# Nanobody mutations at the surface of a Hymenobacter NIPSNAP protein

The target is a NIPSNAP domain-containing protein from Hymenobacter, possibly just one domain of it. Its binding site spans strands bearing arginines and aromatic side chains, along with neighboring helices and loops.

Target sequence: MLAYSTFQTLSAAEQQAYVKTWGIFMVTRPVGSFIVDLYFLEAGYYCEVWRQLPSTSVAFLRPFTEQAGLYPYLALINLPQDMLA

The binder is a 125-residue nanobody, numbered sequentially rather than by an antibody scheme.

Starting nanobody: QVQLVESGGGLVQAGGSLRLSCAASGRTLSDSLTGWFRQAPGKEREFVAAIDRNGGPTYYADSVKGRFTISRDNAKNTVYLQMNSLKPEDTAVYYCAAEKYDYDSYYYYADGFYWGQGTQVTVSS

The two are predicted to dock like this:
């Protein structure tokens, strides 16, 4: 499994291929004309795959390690945090 | 009211350089994903580069990696795109975009991007 720092050095095409093979799909969110799929990578980081509508082509990937990157998904479902434990 | 104002576009010969600026008001750019997209006539808008919230990384389309550099000046609330080694295929309207979601407003969901009006970049051969 690639470490976060190594994953960040890959080309966008390489990142997309890696996430397709090794990413664990978590959830989807809409963002305007984009559809964003969130994946978890077992080395301890996340990656969003941003696809542009209507073509659904990948626009960019957005890896992150910070918990704040998860906040849009929690805000979307509007559940109390203590109920998700 | 959030506004994004692009500047720095123009006509340049192939191999030349331009620096685009995106100044924001009504929103702190360091709190969200901010970046650049471009659209040539008859083509779908395409991702160019983005810079993530404070302390986060930068992202580049493979077609511009090594030639373009995104940066942010937090004191001026401005994001820059330095474009070097320009090619005719870089000709497009360049749009600044900022993610509407405010990571400091943990429970508030905001869908989409704020977009600027665009600035024309034309690269002649």
């Amino acid at each position: 499994m690639l470490a976060y720092s190594t994953f960040q050095t890959l080309s966008a095409a390489e990142q997309q291929a890696y996430v397709k093979t090794w990413g664990i799909f978590m959830v989807t969110r809409p963002v305007g004309s984009f559809i964003v799929d969130l994946y978890f990578l077992e080395a301890g980081y996340y990656c969003e795959v941003w696809r542009q509508l209507p073509s659904t082509s990948v626009a960019f990937l957005r890896p992150f390690t910070e918990q704040a990157g998860l906040y849009p998904y929690l805000a979307l479902i509007n559940l109390p945090q203590d109920m998700l434990a | 009211q959030v506004q994004l104002v692009e500047s720095g576009g123009g006509l340049v010969q192939a191999g030349g350089s331009l620096r685009l600026s995106c100044a924001a008001s009504g929103r702190t750019l360091s709190d969200s994903l901010t970046g650049w997209f471009r659209q040539a006539p008859g083509k779908e808008r395409e991702f160019v580069a983005a810079i993530d919230r404070n302390g986060g990384p930068t992202y580049y389309a493979d077609s511009v990696k090594g030639r373009f550099t995104i940066s942010r000046d937090n004191a001026k609330n401005t994001v820059y795109l330095q474009m070097n080694s320009l090619k005719p295929e870089d000709t497009a309207v360049y749009y600044c975009a900022a993610e509407k979601y405010d990571y400091d407003s943990y429970y508030y969901y905001a869908d989409g991007f704020y977009w600027g009006q665009g600035t024309q970049v034309t690269v002649s051969s």

All structures and binding changes described here were computed, and none was checked by experiment. Each candidate carried one nanobody mutation and was compared with the current lead, the best design up to that point.

## Around the target's arginines

The first candidate was Glu99→Phe in CDR3, where the glutamate formed salt bridges with the target's Arg29 and Arg62. Predicted binding was much weaker, and no reliable pose emerged. A phenyl ring cannot balance either positive charge, which probably explains the loss.

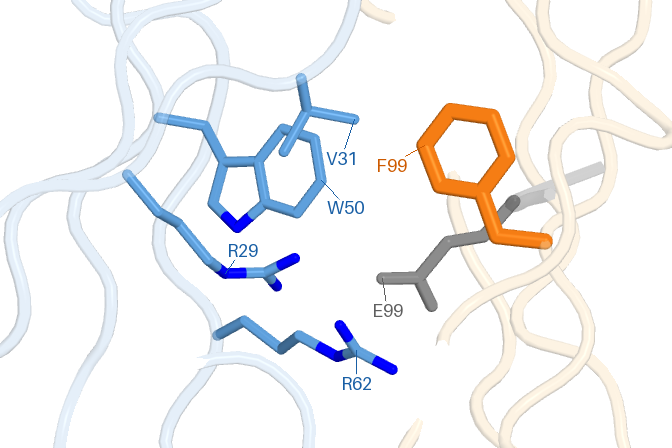
Glu99→Phe overlaid on the earlier pose near target Arg29 and Arg62, with the old side chain gray, the new one orange and target residues blue. Throughout, dashed lines are the polar contacts of just the one model drawn; the description keeps to bonds found in a majority of the models.

Leu33→Trp enlarged a CDR1 side chain that rested against the target's Phe60 and Arg62. Predicted affinity decreased. Tryptophan kept both contacts, but the nanobody's Glu99 lost its salt bridge to target Arg29, and its Arg53 came close to the like-charged Arg62. The ring may have disturbed the surrounding charge pairing.

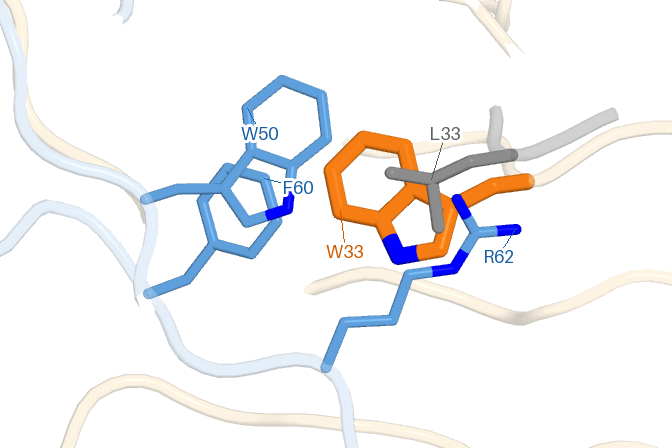
Leu33→Trp beside target Trp50, Phe60 and Arg62.

Asp111→Gln altered a CDR3 residue that touched target Val31 and hydrogen-bonded to the backbone of Val31 and Gly32. Binding was predicted to be weaker. Glutamine bonded to target Arg29 instead, while the nanobody's Tyr109 lost contacts with Pro30 and Leu76. The shorter, charged aspartate seemed better suited to this stretch of the target.

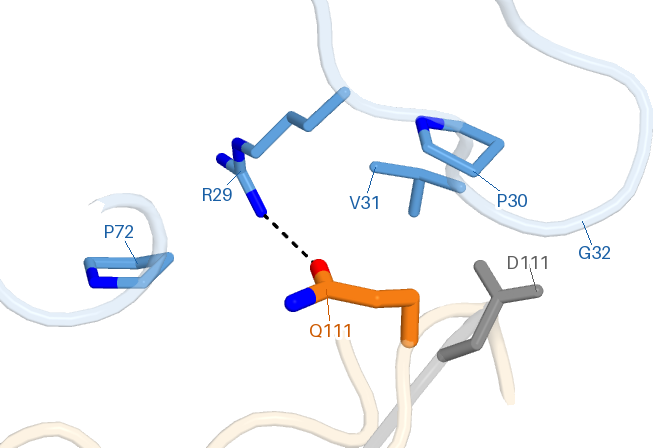
Asp111→Gln near target Arg29, Val31 and Gly32.

In CDR2, Tyr59→Met replaced a ring lying against the target's Arg62 and Pro63. Predicted affinity increased, and this candidate became the current lead. Methionine had the same partners, and a few CDR3 contacts were lost, so the contacts do not explain the gain. A flexible chain may simply fit this surface better.

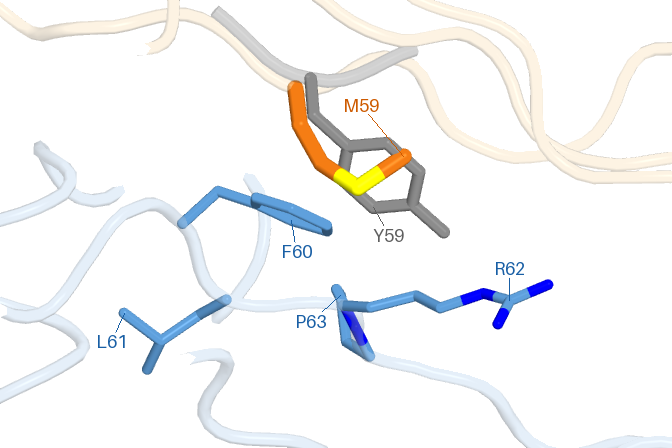
Tyr59→Met against target Arg62 and Pro63.

Asp52→Trp, also in CDR2, changed a residue that formed a salt bridge with target Arg62. Predicted binding was far weaker, and the complex could not be modelled with confidence. Lost charge, added bulk or both could have been responsible.

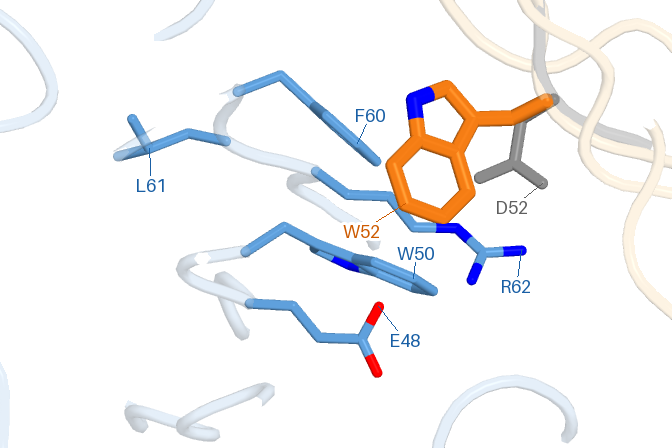
Asp52→Trp overlaid on the earlier pose near target Trp50, Phe60 and Arg62.

## The CDR3 loop and the CDR1 contact

Tyr101→Ile exchanged a CDR3 ring that leaned on target Pro72. Predicted affinity was essentially unchanged, so the current lead stayed. Isoleucine made no lasting contact, but the nanobody's Tyr109 moved onto Pro72 and may have compensated.

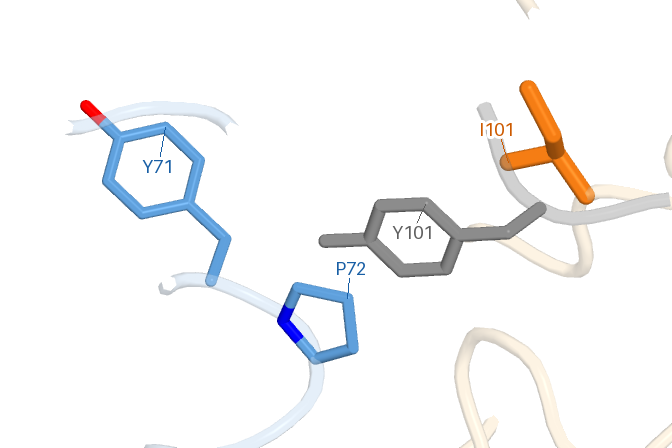
Tyr101→Ile near target Tyr71 and Pro72.

Leu33→Tyr put a phenol in place of the leucine touching target Phe60 and Arg62. The result was a large decrease in predicted affinity. Tyrosine retained both partners, while in the nanobody framework Phe47 lost target Ala59 and Phe37 gained Phe60. As with tryptophan, a rigid ring may have unsettled nearby packing, though these small shifts hardly explain so large a drop.

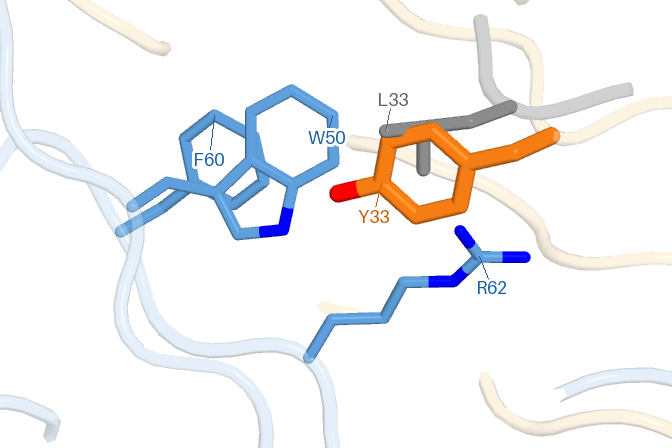
Leu33→Tyr beside target Trp50, Phe60 and Arg62.

Gly112→Leu added a side chain where CDR3 only grazed target Val31 and Gly32. Predicted binding stayed about the same. Leucine found no stable partner, and contacts gained and lost elsewhere may have cancelled out.

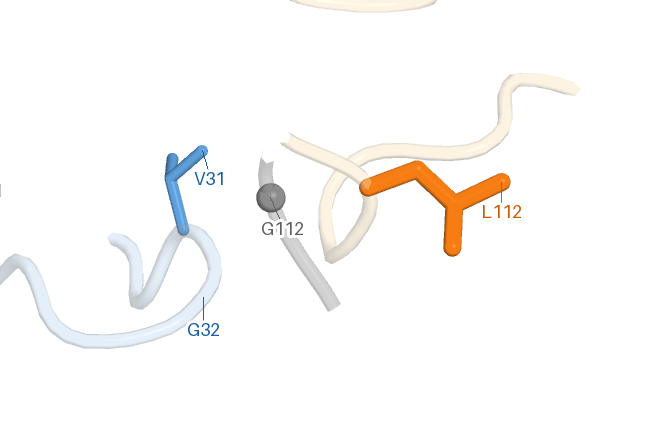
Gly112→Leu near target Val31 and Gly32.

Leu33→Lys brought a positive charge to the CDR1 contact with target Phe60 and Arg62. Predicted binding became much weaker, with no trustworthy pose. Lysine would probably be repelled by the arginine and be poorly hydrated against the aromatic ring.

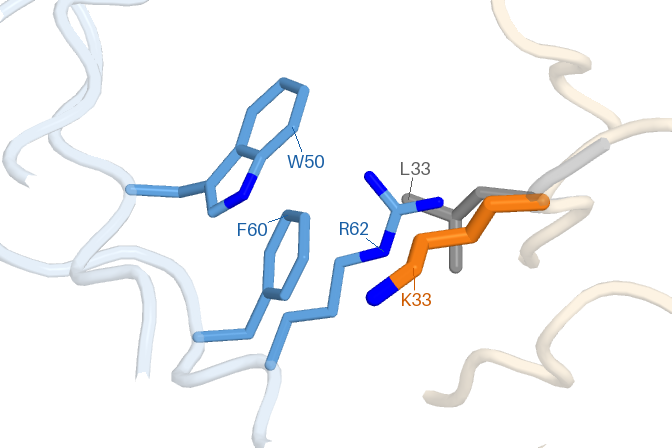
Leu33→Lys overlaid on the earlier pose near target Trp50, Phe60 and Arg62.

Tyr103→Val shortened a CDR3 residue that hydrogen-bonded to target Arg62 and lay against Ala68 and Pro72. Predicted affinity held steady. Valine had no consistent contact, and a salt bridge from the nanobody's Arg53 to target Glu66 also disappeared. These interactions apparently contributed little overall.

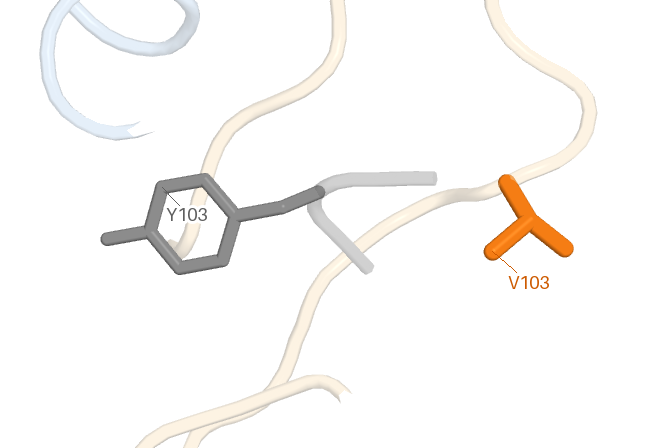
Tyr103→Val with the old binder overlaid on the new pose and no target residue close enough to draw.

Ala110→Ile enlarged a CDR3 residue with no persistent target contact. There was no appreciable change in predicted binding. Isoleucine also stayed clear of the target, so its extra hydrophobic surface presumably had nothing to cover.

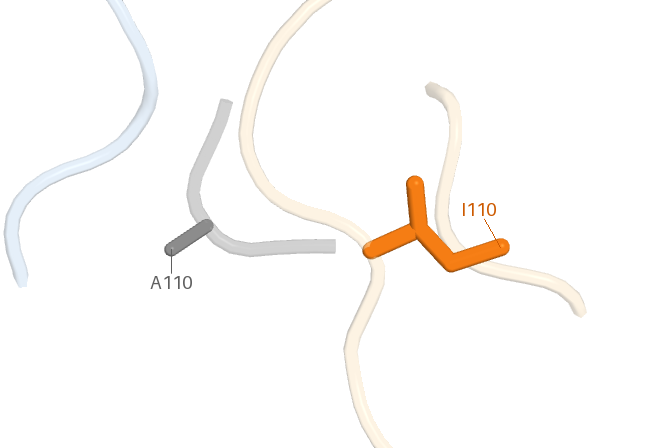
Ala110→Ile with the old binder overlaid on the new pose and no target residue close enough to draw.

Tyr103→Thr placed a small polar group where the tyrosine met target Arg62, Ala68 and Pro72. Predicted affinity was comparable to that of the current lead. Like valine, threonine made no regular contact, again suggesting that this ring was dispensable.

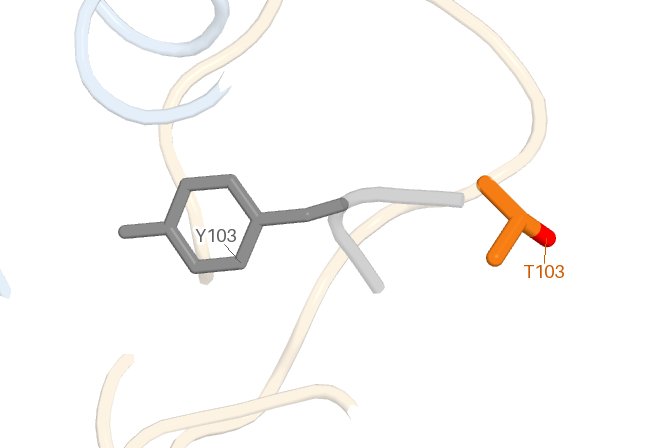
Tyr103→Thr with the old binder overlaid on the new pose and no target residue close enough to draw.

Tyr108→Ile changed a CDR3 residue that touched target Pro72 and hydrogen-bonded to the backbone of Pro30. Predicted binding remained similar. Isoleucine merely brushed target Ala75 and Leu79, implying that the tyrosine's contacts were not essential.

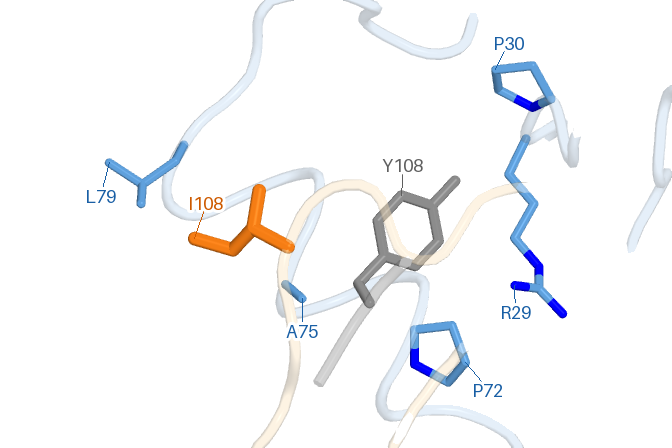
Tyr108→Ile among target Pro30, Pro72, Ala75 and Leu79.

Leu33→Asp introduced a negative charge where leucine met target Phe60 and Arg62. Predicted affinity decreased sharply, and the model gave no dependable pose. Although aspartate could in principle pair with arginine, both charges had now fared badly here, as had both rings. The position probably needs a moderately sized nonpolar side chain.

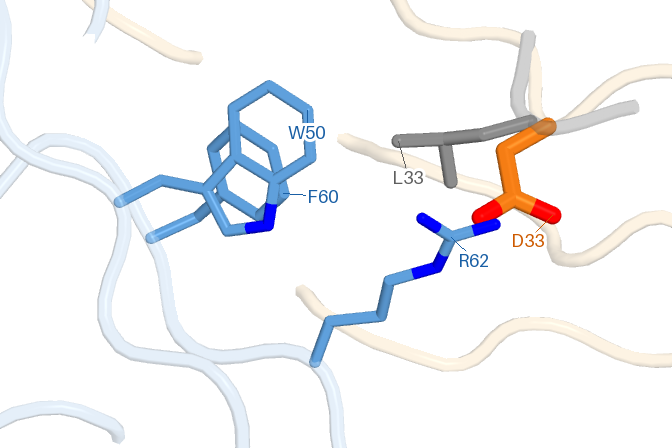
Leu33→Asp overlaid on the earlier pose near target Trp50, Phe60 and Arg62.

## The CDR2 rim and the flanks of CDR3

Pro57→His altered a CDR2 residue in glancing contact with target Tyr4, Gln8 and Pro63. Predicted affinity did not move appreciably. Histidine settled against Pro63 and hydrogen-bonded to its backbone, but a bond at the rim may gain little over one made with water.

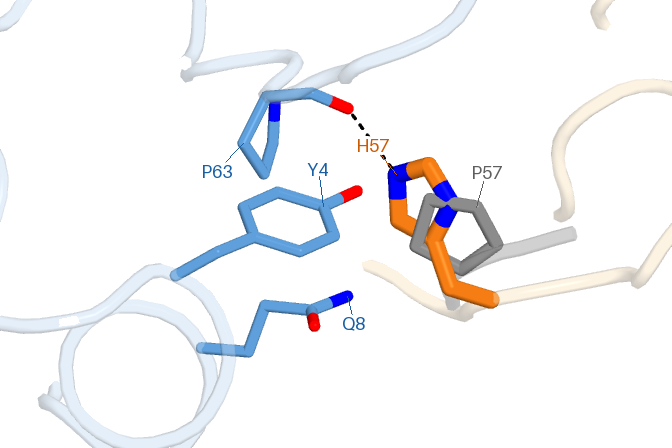
Pro57→His near target Tyr4, Gln8 and Pro63.

Tyr108→His substituted a smaller ring for the one contacting target Pro72 and the Pro30 backbone. Binding was predicted to be about equal. Histidine kept no steady hold on the target, supporting the inference from isoleucine that this position mattered little.

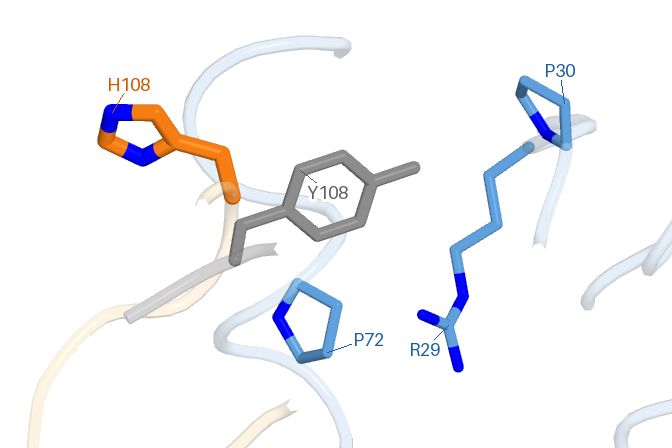
Tyr108→His near target Arg29, Pro30 and Pro72.

Phe113→Ile changed a CDR3 ring packed against the target's Phe34 and Trp50. Predicted binding was stronger, making this candidate the current lead. Isoleucine kept both partners and also touched target Val31. Elsewhere, the nanobody's Leu33 reached Trp50, its Phe37 reached Phe60 and its Tyr101 regained Tyr71. The compact, branched side chain may have let the two hydrophobic surfaces sit closer together.

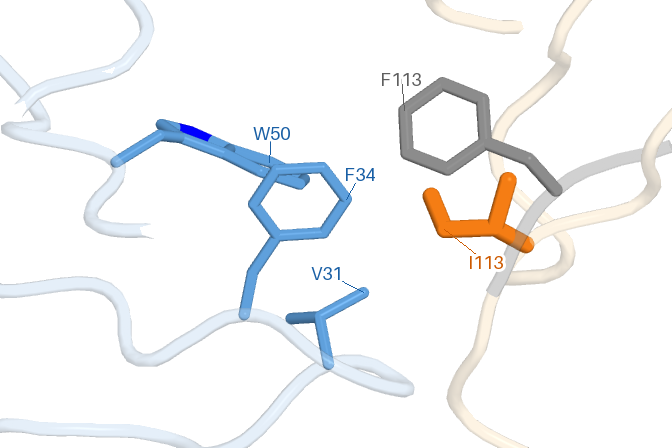
Phe113→Ile against target Val31, Phe34 and Trp50.

Tyr107→Asn replaced a CDR3 ring that only skimmed target Leu79. Predicted affinity was much the same. Asparagine made no stable contact, and the nanobody's Asp111 lost a salt bridge it had by then formed with target Arg29. Neither interaction appeared decisive.

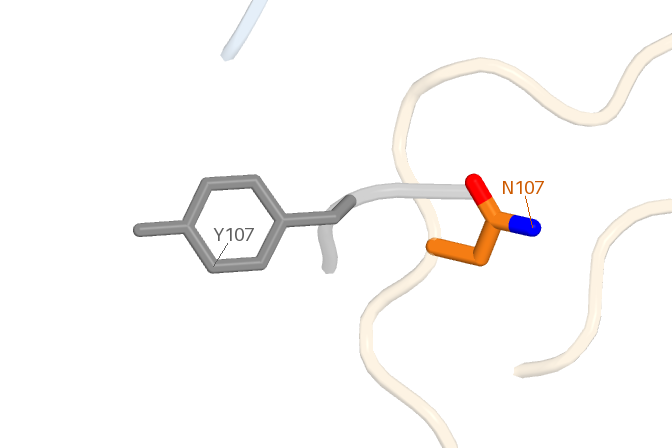
Tyr107→Asn with the old binder overlaid on the new pose and no target residue close enough to draw.

Tyr106→Phe removed the hydroxyl from a CDR3 residue lightly touching target Ala75. Predicted binding was neither clearly stronger nor weaker. Phenylalanine rested on target Tyr71 and Leu74, but this packing seemingly added little, and the mutation was not kept.

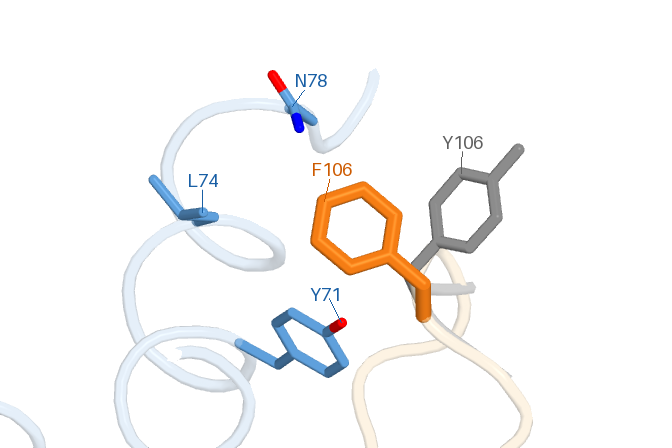
Tyr106→Phe near target Tyr71 and Leu74.

## What this target wants from a binder

The best design overall was Tyr59→Met/Phe113→Ile. Its predicted binding was much stronger than that of the starting nanobody, and its interface was modelled with confidence.

Final nanobody: QVQLVESGGGLVQAGGSLRLSCAASGRTLSDSLTGWFRQAPGKEREFVAAIDRNGGPTMYADSVKGRFTISRDNAKNTVYLQMNSLKPEDTAVYYCAAEKYDYDSYYYYADGIYWGQGTQVTVSS

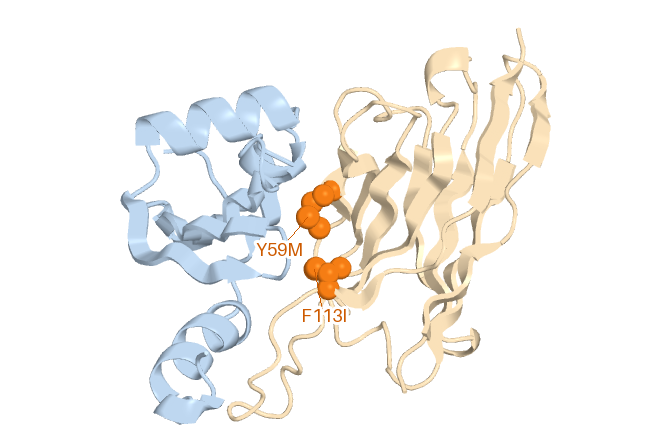
The final complex, with the target pale blue, the nanobody pale orange and the side chains that differ from the start as orange spheres.

The predictions favored acidic side chains facing the target's arginines: Glu99 for Arg29 and Arg62, Asp52 for Arg62, and Asp111 beside Arg29 and Val31. Large aromatics at 99 or 52 were strongly disfavored, and glutamine at 111 was also unfavorable.

For packing, they favored medium-sized, nonaromatic hydrophobic residues. The nanobody's Leu33 lay against target Trp50, Phe60 and Arg62, its Met59 against Arg62 and Pro63, and its Ile113 against Val31, Phe34 and Trp50. Framework Phe37 and Phe47 extended this hydrophobic surface, although they were never varied.

Individual mutations at nanobody positions 57, 101, 103, 106 to 108, 110 and 112 left predicted affinity about level, even when contacts were gained or lost. The predictions therefore favored preserving the acidic partners and refining the fit of the hydrophobic center, while avoiding rings or charges at position 33.